# Substitutions in a minibinder against a Chloroflexota transcriptional regulator

The target is a transcriptional regulator from Chloroflexota.

Target sequence: MVILLVVVQAQDADMVTSSLRKYGVVAFELSSTGAFLGRKNVTLLIPVETTNVELVLSELKRNCRQRIEYVSMPIEGQPLPIPSPIPITVGGATIFILEIDQYLEVLQ

Starting binder sequence: MEKFSPELKEVLQELDDYIDKVMDDRNPPPPKDEEDLKKIAELAKAAVRLLFRQEGKEVTFSPKVEVIKIR

The two are predicted to dock like this:
């Protein structure tokens, strides 16, 4: 088994989690406290069986690919015409792979 | 994180804060400093150990940490 620590943009986190759930893979979101304080990244902890690692990596690549999106700024109080949408690059992710060597049952 | 112990929540918060501090917000590259990589790995392993302990399991980790960047 490996543990994936995945850092994704907040806007992609729900899609990643939903996509993985379809394959029975559960992702744990690590923080909720800083999300409204301007944080743009979400950290996911994803336990993955070794046989599923390539599938999970493929789904991450599909859902987190870099792409261009267009944003419109709110125009409160501006006397000028509304400016054209501004292109921004979104997406991308960083994955840390932690390999578990040994499991021990501790409860008796 | 509704079912996480207070200890686990604290470690997860520390991990998340550290990642936010050392990684780029828009397209986070892997940490270039080996110290940052080690710290992230230590915090992640600590969190995972606590998570498995809630299920009555103790785990150990390989020392190797692989990092992949998705673009």
């Amino acid at each position: 088994m490996v543990i994936l620590l995945v850092v994704v943009q907040a806007q992609d986190a729900d899609m990643v989690t939903s996509s993985l759930r379809k394959y029975g893979v559960v992702a744990f979101e690590l923080s909720s406290t800083g999300a409204f304080l301007g944080r743009k990244n979400v950290t996911l902890l994803i336990p993955v069986e070794t046989t599923n690692v390539e599938l999970v990596l493929s789904e991450l690549k599909r859902n987190c690919r870099q792409r261009i999106e267009y944003v419109s700024m709110p125009i409160e109080g501006q006397p000028l015409p509304i400016p054209s949408p501004i292109p921004i690059t979104v997406g991308g992710a960083t994955i840390f792979i932690l390999e578990i060597d040994q499991y021990l049952e501790v409860l008796q | 994180m509704e079912k996480f112990s207070p200890e686990l929540k604290e470690v997860l918060q520390e991990l998340d804060d550290y990642i936010d501090k050392v990684m780029d917000d828009r397209n986070p590259p892997p940490p270039k400093d080996e110290e940052d990589l080690k710290k992230i790995a230590e915090l992640a392993k600590a969190a995972v150990r606590l998570l498995f302990r809630q299920e009555g399991k103790e785990v150990t980790f390989s020392p190797k940490v692989e990092v992949i960047k998705i673009r």

All structures here, and the effect of every substitution, are computed predictions rather than measurements.

1. D16E, in the binder's first helix, is predicted to be tolerated. The longer glutamate keeps the salt bridge to target Arg39 and still lies against target Ser31, but no longer hydrogen-bonds to it. With no net gain, the parent sequence (the best design so far, on which each variant is built) stays as it is.

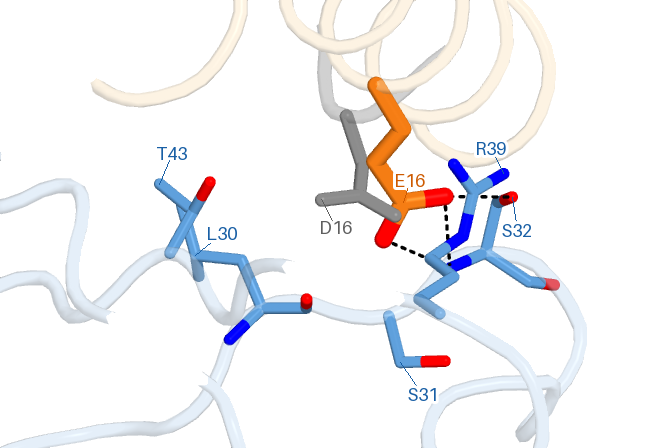
D16E near target Ser31 and Arg39, with the old side chain in gray, the new one in orange and target residues in blue. Dashes in these pictures mark polar contacts in a single prediction; the discussion ignores those that don't recur across predictions.

2. R26S, in the loop after the first helix, comes out level with the parent sequence and is not kept. Binder Arg26 makes a backbone hydrogen bond to target Gln9 but places a positive charge near target Lys40. Serine removes both, and the loop loses hydrogen bonds to target Asn41, so relief from repulsion may offset the lost contacts.

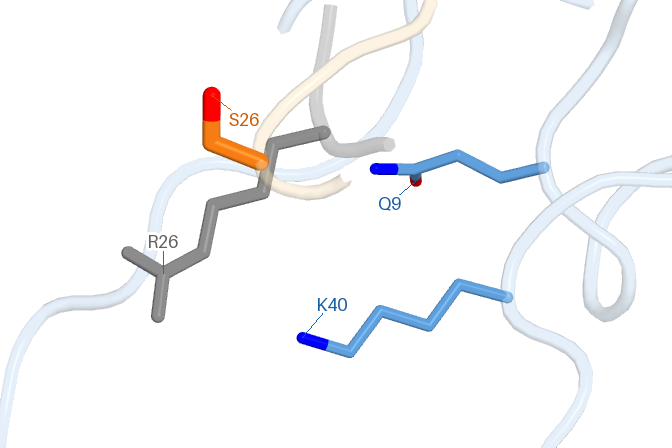
R26S beside target Gln9 and Lys40.

3. For D24G, in the same loop, the predicted effect is positive. Glycine gives up Asp24's backbone hydrogen bond to target Asn41 and hardly reaches the target, but binder Met23 now makes such a bond instead. Glycine's flexibility may let the loop settle more comfortably. This variant becomes the parent sequence.

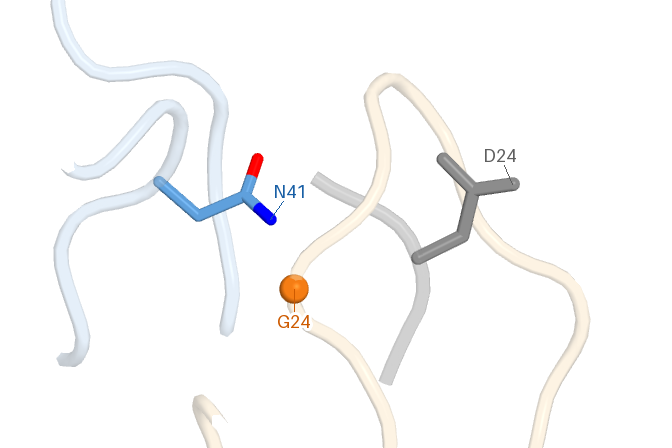
D24G near target Asn41, with the old binder laid onto the new pose.

4. F61Y, in the binder's first strand, comes out behind in the prediction and is dropped. Phenylalanine rests against target Leu98 and Ile100, whereas tyrosine keeps only Ile100, and neighboring binder Thr60 loses a hydrogen bond to target Gln102. The added hydroxyl probably suits this hydrophobic patch poorly.

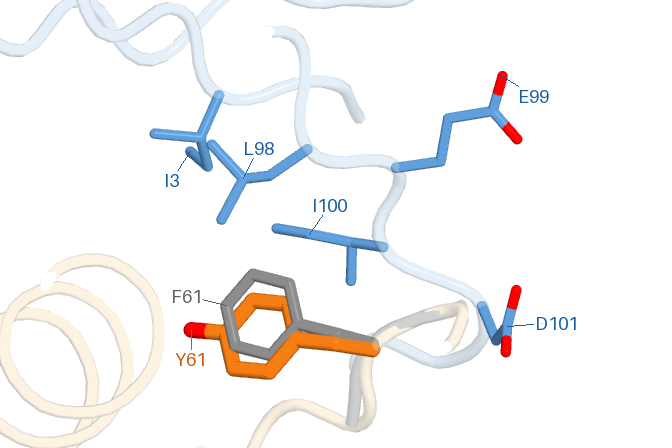
F61Y among target Ile3, Leu98 and Ile100.

5. The predicted effect of I19V, in the first helix, is neutral. Isoleucine touches Leu5, Val7 and Thr43 on the target's strands, while valine, one carbon smaller, reaches only Val7. The extra reach appears dispensable, but trimming it gains nothing, and Ile19 stays.

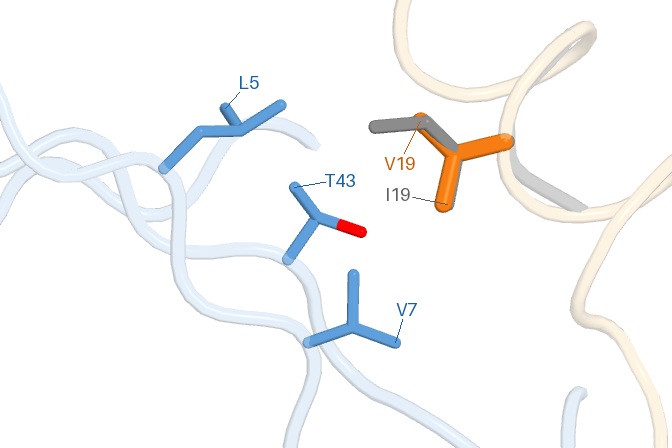
I19V facing target Leu5, Val7 and Thr43.

6. R71N, at the binder's C-terminus, comes out ahead in the prediction. Arginine shares a backbone hydrogen bond with target Gln66, while asparagine only grazes target Arg65 and Gln66. The contacts do not explain the gain, although removing a positive charge near Arg65 might help. R71N joins D24G in the parent sequence.

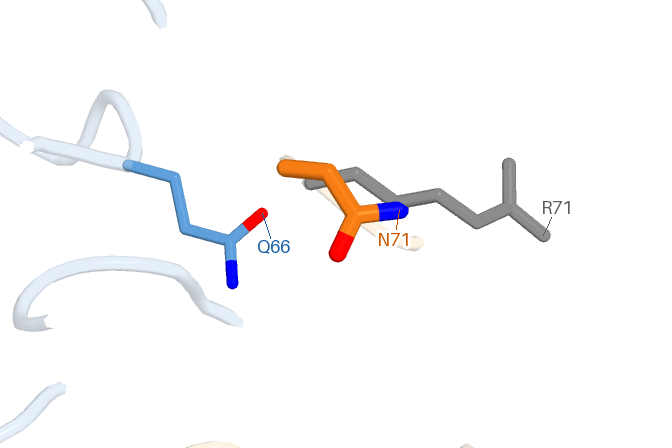
R71N next to target Gln66.

7. D16E, now made on this updated parent sequence, is predicted to be damaging. Glutamate keeps the salt bridge to target Arg39 and adds hydrogen bonds to target Ser32, but leaves target Leu30. Binder Leu15 also loses target Leu5 and Leu30, and binder Phe4 loses target Phe28. The new polar contacts seem not to repay the lost packing, so Asp16 stays. A substitution tolerated in one background can be costly in another.

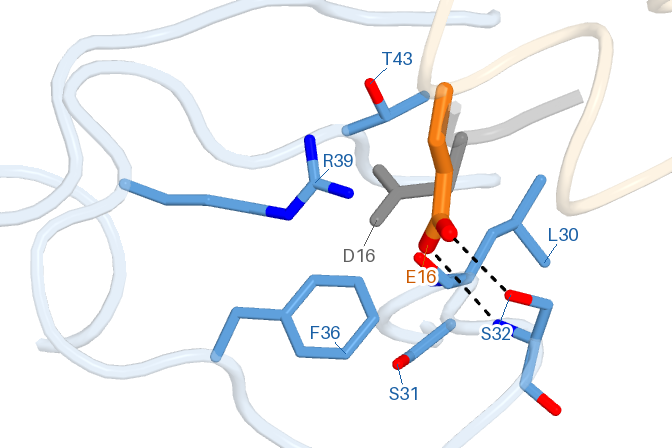
D16E with target Leu30, Ser31, Ser32 and Arg39.

8. R26K leaves the prediction essentially unchanged and is not carried forward. In the parent sequence, this loop arginine lies against target Gln9. Lysine makes a backbone hydrogen bond to Gln9 and leans on target Lys40. Taken with the serine variant, this suggests that the position asks little of its side chain.

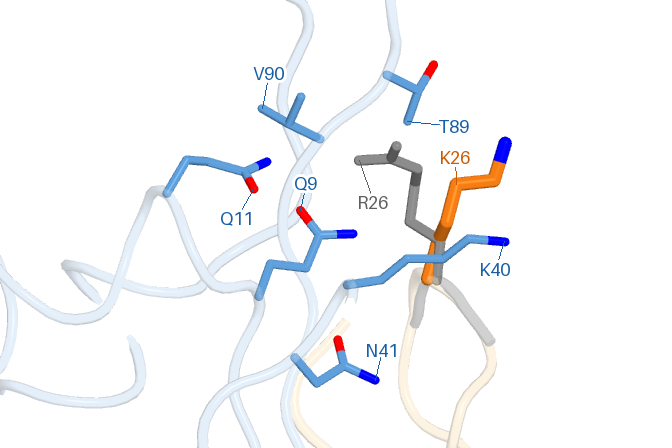
R26K near target Gln9, Lys40 and Asn41.

9. G56R, in the loop before the first strand, is predicted to be tolerated. Arginine preserves glycine's main-chain hydrogen bond with target Val106, a bond that needs no side-chain atoms. There appears to be room for a long residue here, though no benefit, and the binder keeps Gly56.

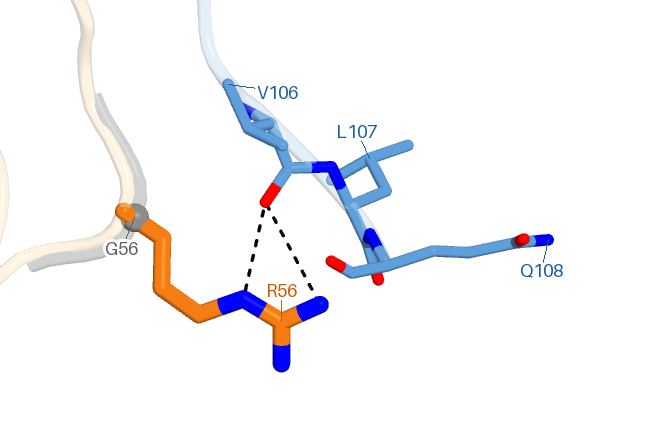
G56R alongside target Val106, Leu107 and Gln108.

10. I19V, repeated with R71N present, comes out level. Valine again holds target Val7 and lets go of target Leu5 and Thr43, which supports the view that either hydrophobic residue serves at this helix position. The parent sequence is unchanged.

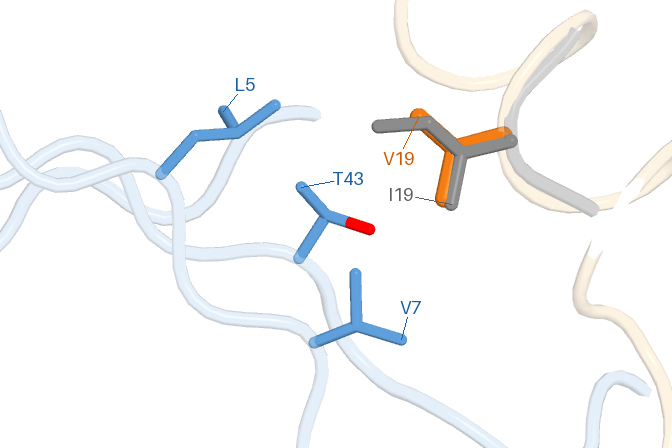
I19V against target Leu5, Val7 and Thr43.

11. D20Q, in the first helix, has a neutral predicted effect. Glutamine still lies against target Arg39, but trades aspartate's salt bridge with it for a hydrogen bond to the backbone of target Asn41. The trade may be cheap because binder Asp16 and Asp17 also pair with Arg39. Asp20 is retained.

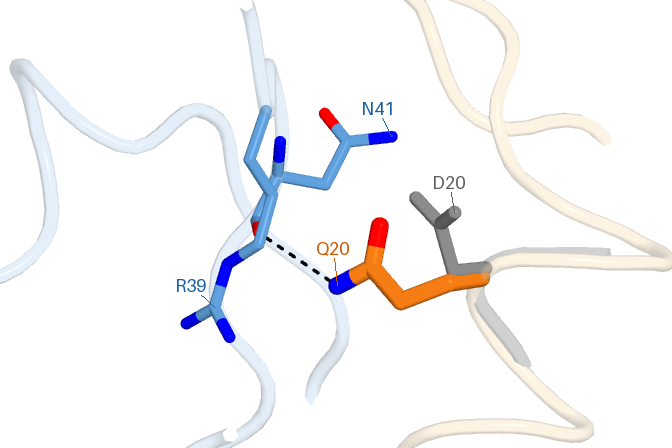
D20Q with target Arg39 and Asn41.

12. L12M, earlier in that helix, comes out neither ahead nor behind. Methionine covers target Leu30 as leucine does, as might be expected of a hydrophobic residue of similar size. New contacts elsewhere, including binder Leu51 against target Phe28, bring no net advantage, and the variant is set aside.

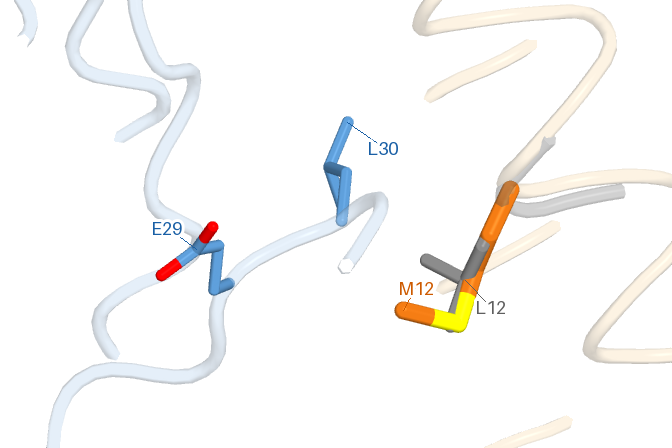
L12M beside target Glu29 and Leu30.

13. V67D, in the binder's second strand, is predicted to be severely damaging and is discarded. Aspartate still sits against target Phe96, as valine does, but binder Pro31 loses its contact with that ring and binder Asp25 loses its backbone hydrogen bond to target Asn41. The likely cost is stripping water from a charge inside a hydrophobic cluster. Aspartate also favors strand structure much less than valine.

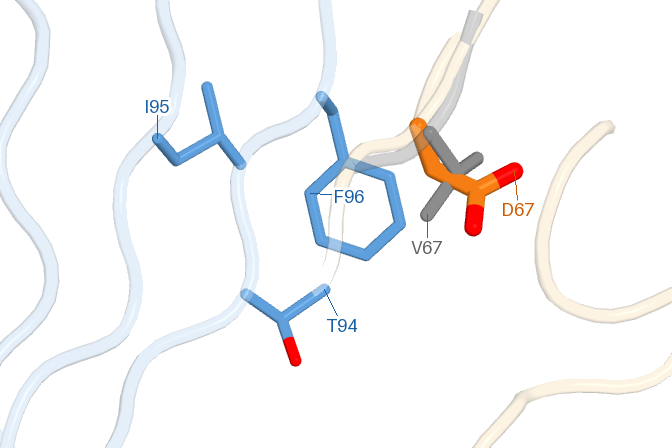
V67D by target Thr94, Ile95 and Phe96.

14. For K32D, in the loop between the helices, the predicted effect is negative. Neither residue contacts the target consistently, so the cause is probably indirect. Reversing the charge may reshape the loop: binder Arg26 and Asn27 gain hydrogen bonds to the target, while binder Met23 loses its bond to target Asn41. Binder Phe4 and Ile19 also part from target Phe28 and Leu5, respectively. Lys32 stays.

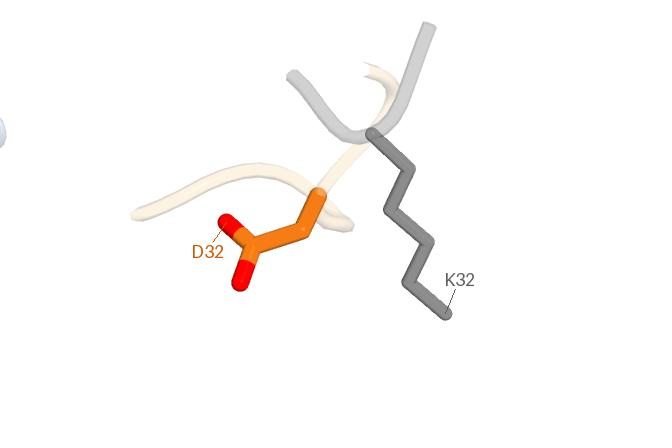
K32D, with no target residue close enough to be drawn.

15. E2K, near the binder's N-terminus, is predicted to be tolerated. Neither glutamate nor lysine makes lasting contact with the target, and this charge reversal leaves the other contacts as they are. It is not adopted.

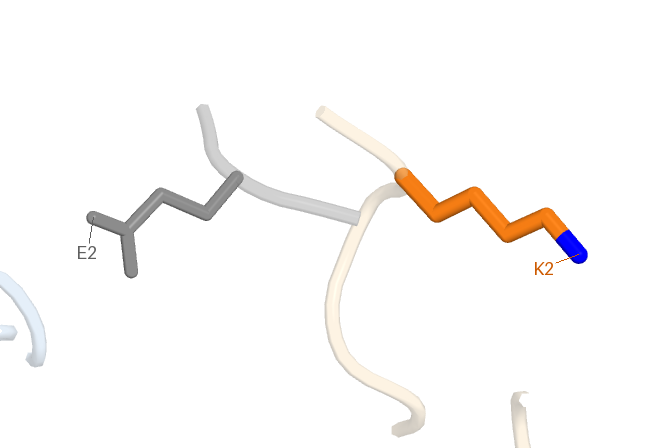
E2K, with the old binder laid onto the new pose and no target residue near enough to show.

16. G56I comes out far behind in the prediction and is rejected. The main-chain hydrogen bond from this loop position to target Val106 disappears, as do more distant contacts, including binder Val48 with target Leu45 and binder Asp17 with target Arg39. Since arginine is tolerated here, size alone is an unlikely cause. Isoleucine branches next to the backbone and may resist the turn that this loop needs.

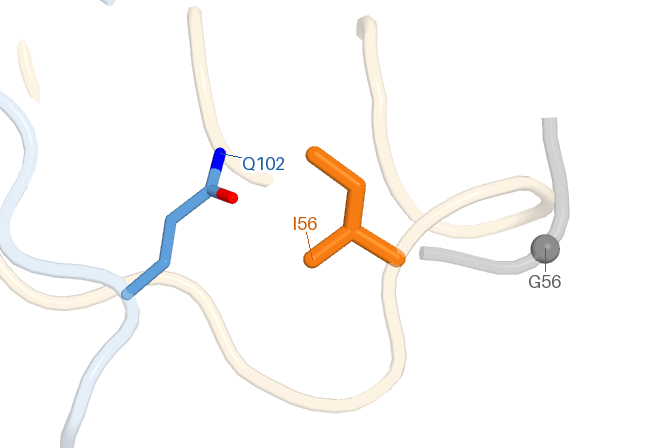
G56I with target Gln102, the old binder laid onto the new pose.

17. V59I, in the first strand, makes no appreciable difference to the prediction. Both residues are branched, hydrophobic and well suited to strands, and both rest on target Ile100 and Tyr103. The extra carbon finds no new partner, and Val59 remains.

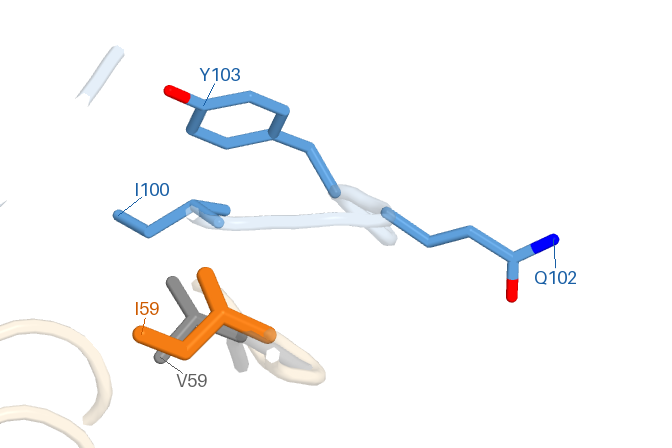
V59I near target Ile100, Gln102 and Tyr103.

The best design overall carries D24G and R71N. It comes out far ahead of the starting binder in the prediction, and its interface is modelled with confidence.

Final binder sequence: MEKFSPELKEVLQELDDYIDKVMGDRNPPPPKDEEDLKKIAELAKAAVRLLFRQEGKEVTFSPKVEVIKIN

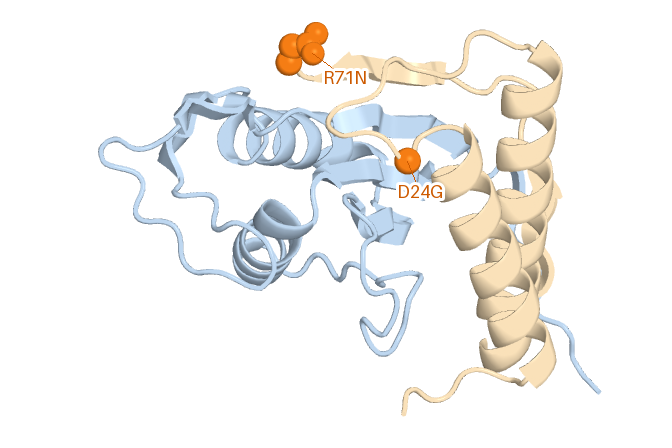
The whole final complex, with the target in pale blue, the binder in pale orange and the side chains that differ from the start as orange spheres.

The predictions favor a binder that pairs its backbone with the target's strands and covers their hydrophobic side chains. Binder Gly56, Glu58, Thr60 and Ser62 hydrogen-bond along target Glu99 to Val106, while binder Glu66, Ile68 and Ile70 pair with target Ile97, Ile95 and Ala93. The clearest side-chain preferences are a nonpolar residue at binder position 67, against target Phe96, and phenylalanine over tyrosine at 61, against target Leu98 and Ile100. Valine or isoleucine serves at 59. Binder Leu37, Ile40, Val48 and Phe52 extend this hydrophobic surface, though no variant tests them.

On the binder's first helix, the predictions accept leucine or methionine at 12 and isoleucine or valine at 19. Acidic residues face target Arg39, with aspartate the safer choice at 16 and glutamine tolerated at 20. Glycine is favored over aspartate at binder position 24, and asparagine over arginine at 71, although both make little contact themselves.

The largest predicted penalties come from aspartate at binder position 67 and isoleucine at 56, which argues against charge in the hydrophobic cluster and against branching close to the backbone in that turn. Aspartate at 32 is also best avoided, even though that position has no steady contact with the target.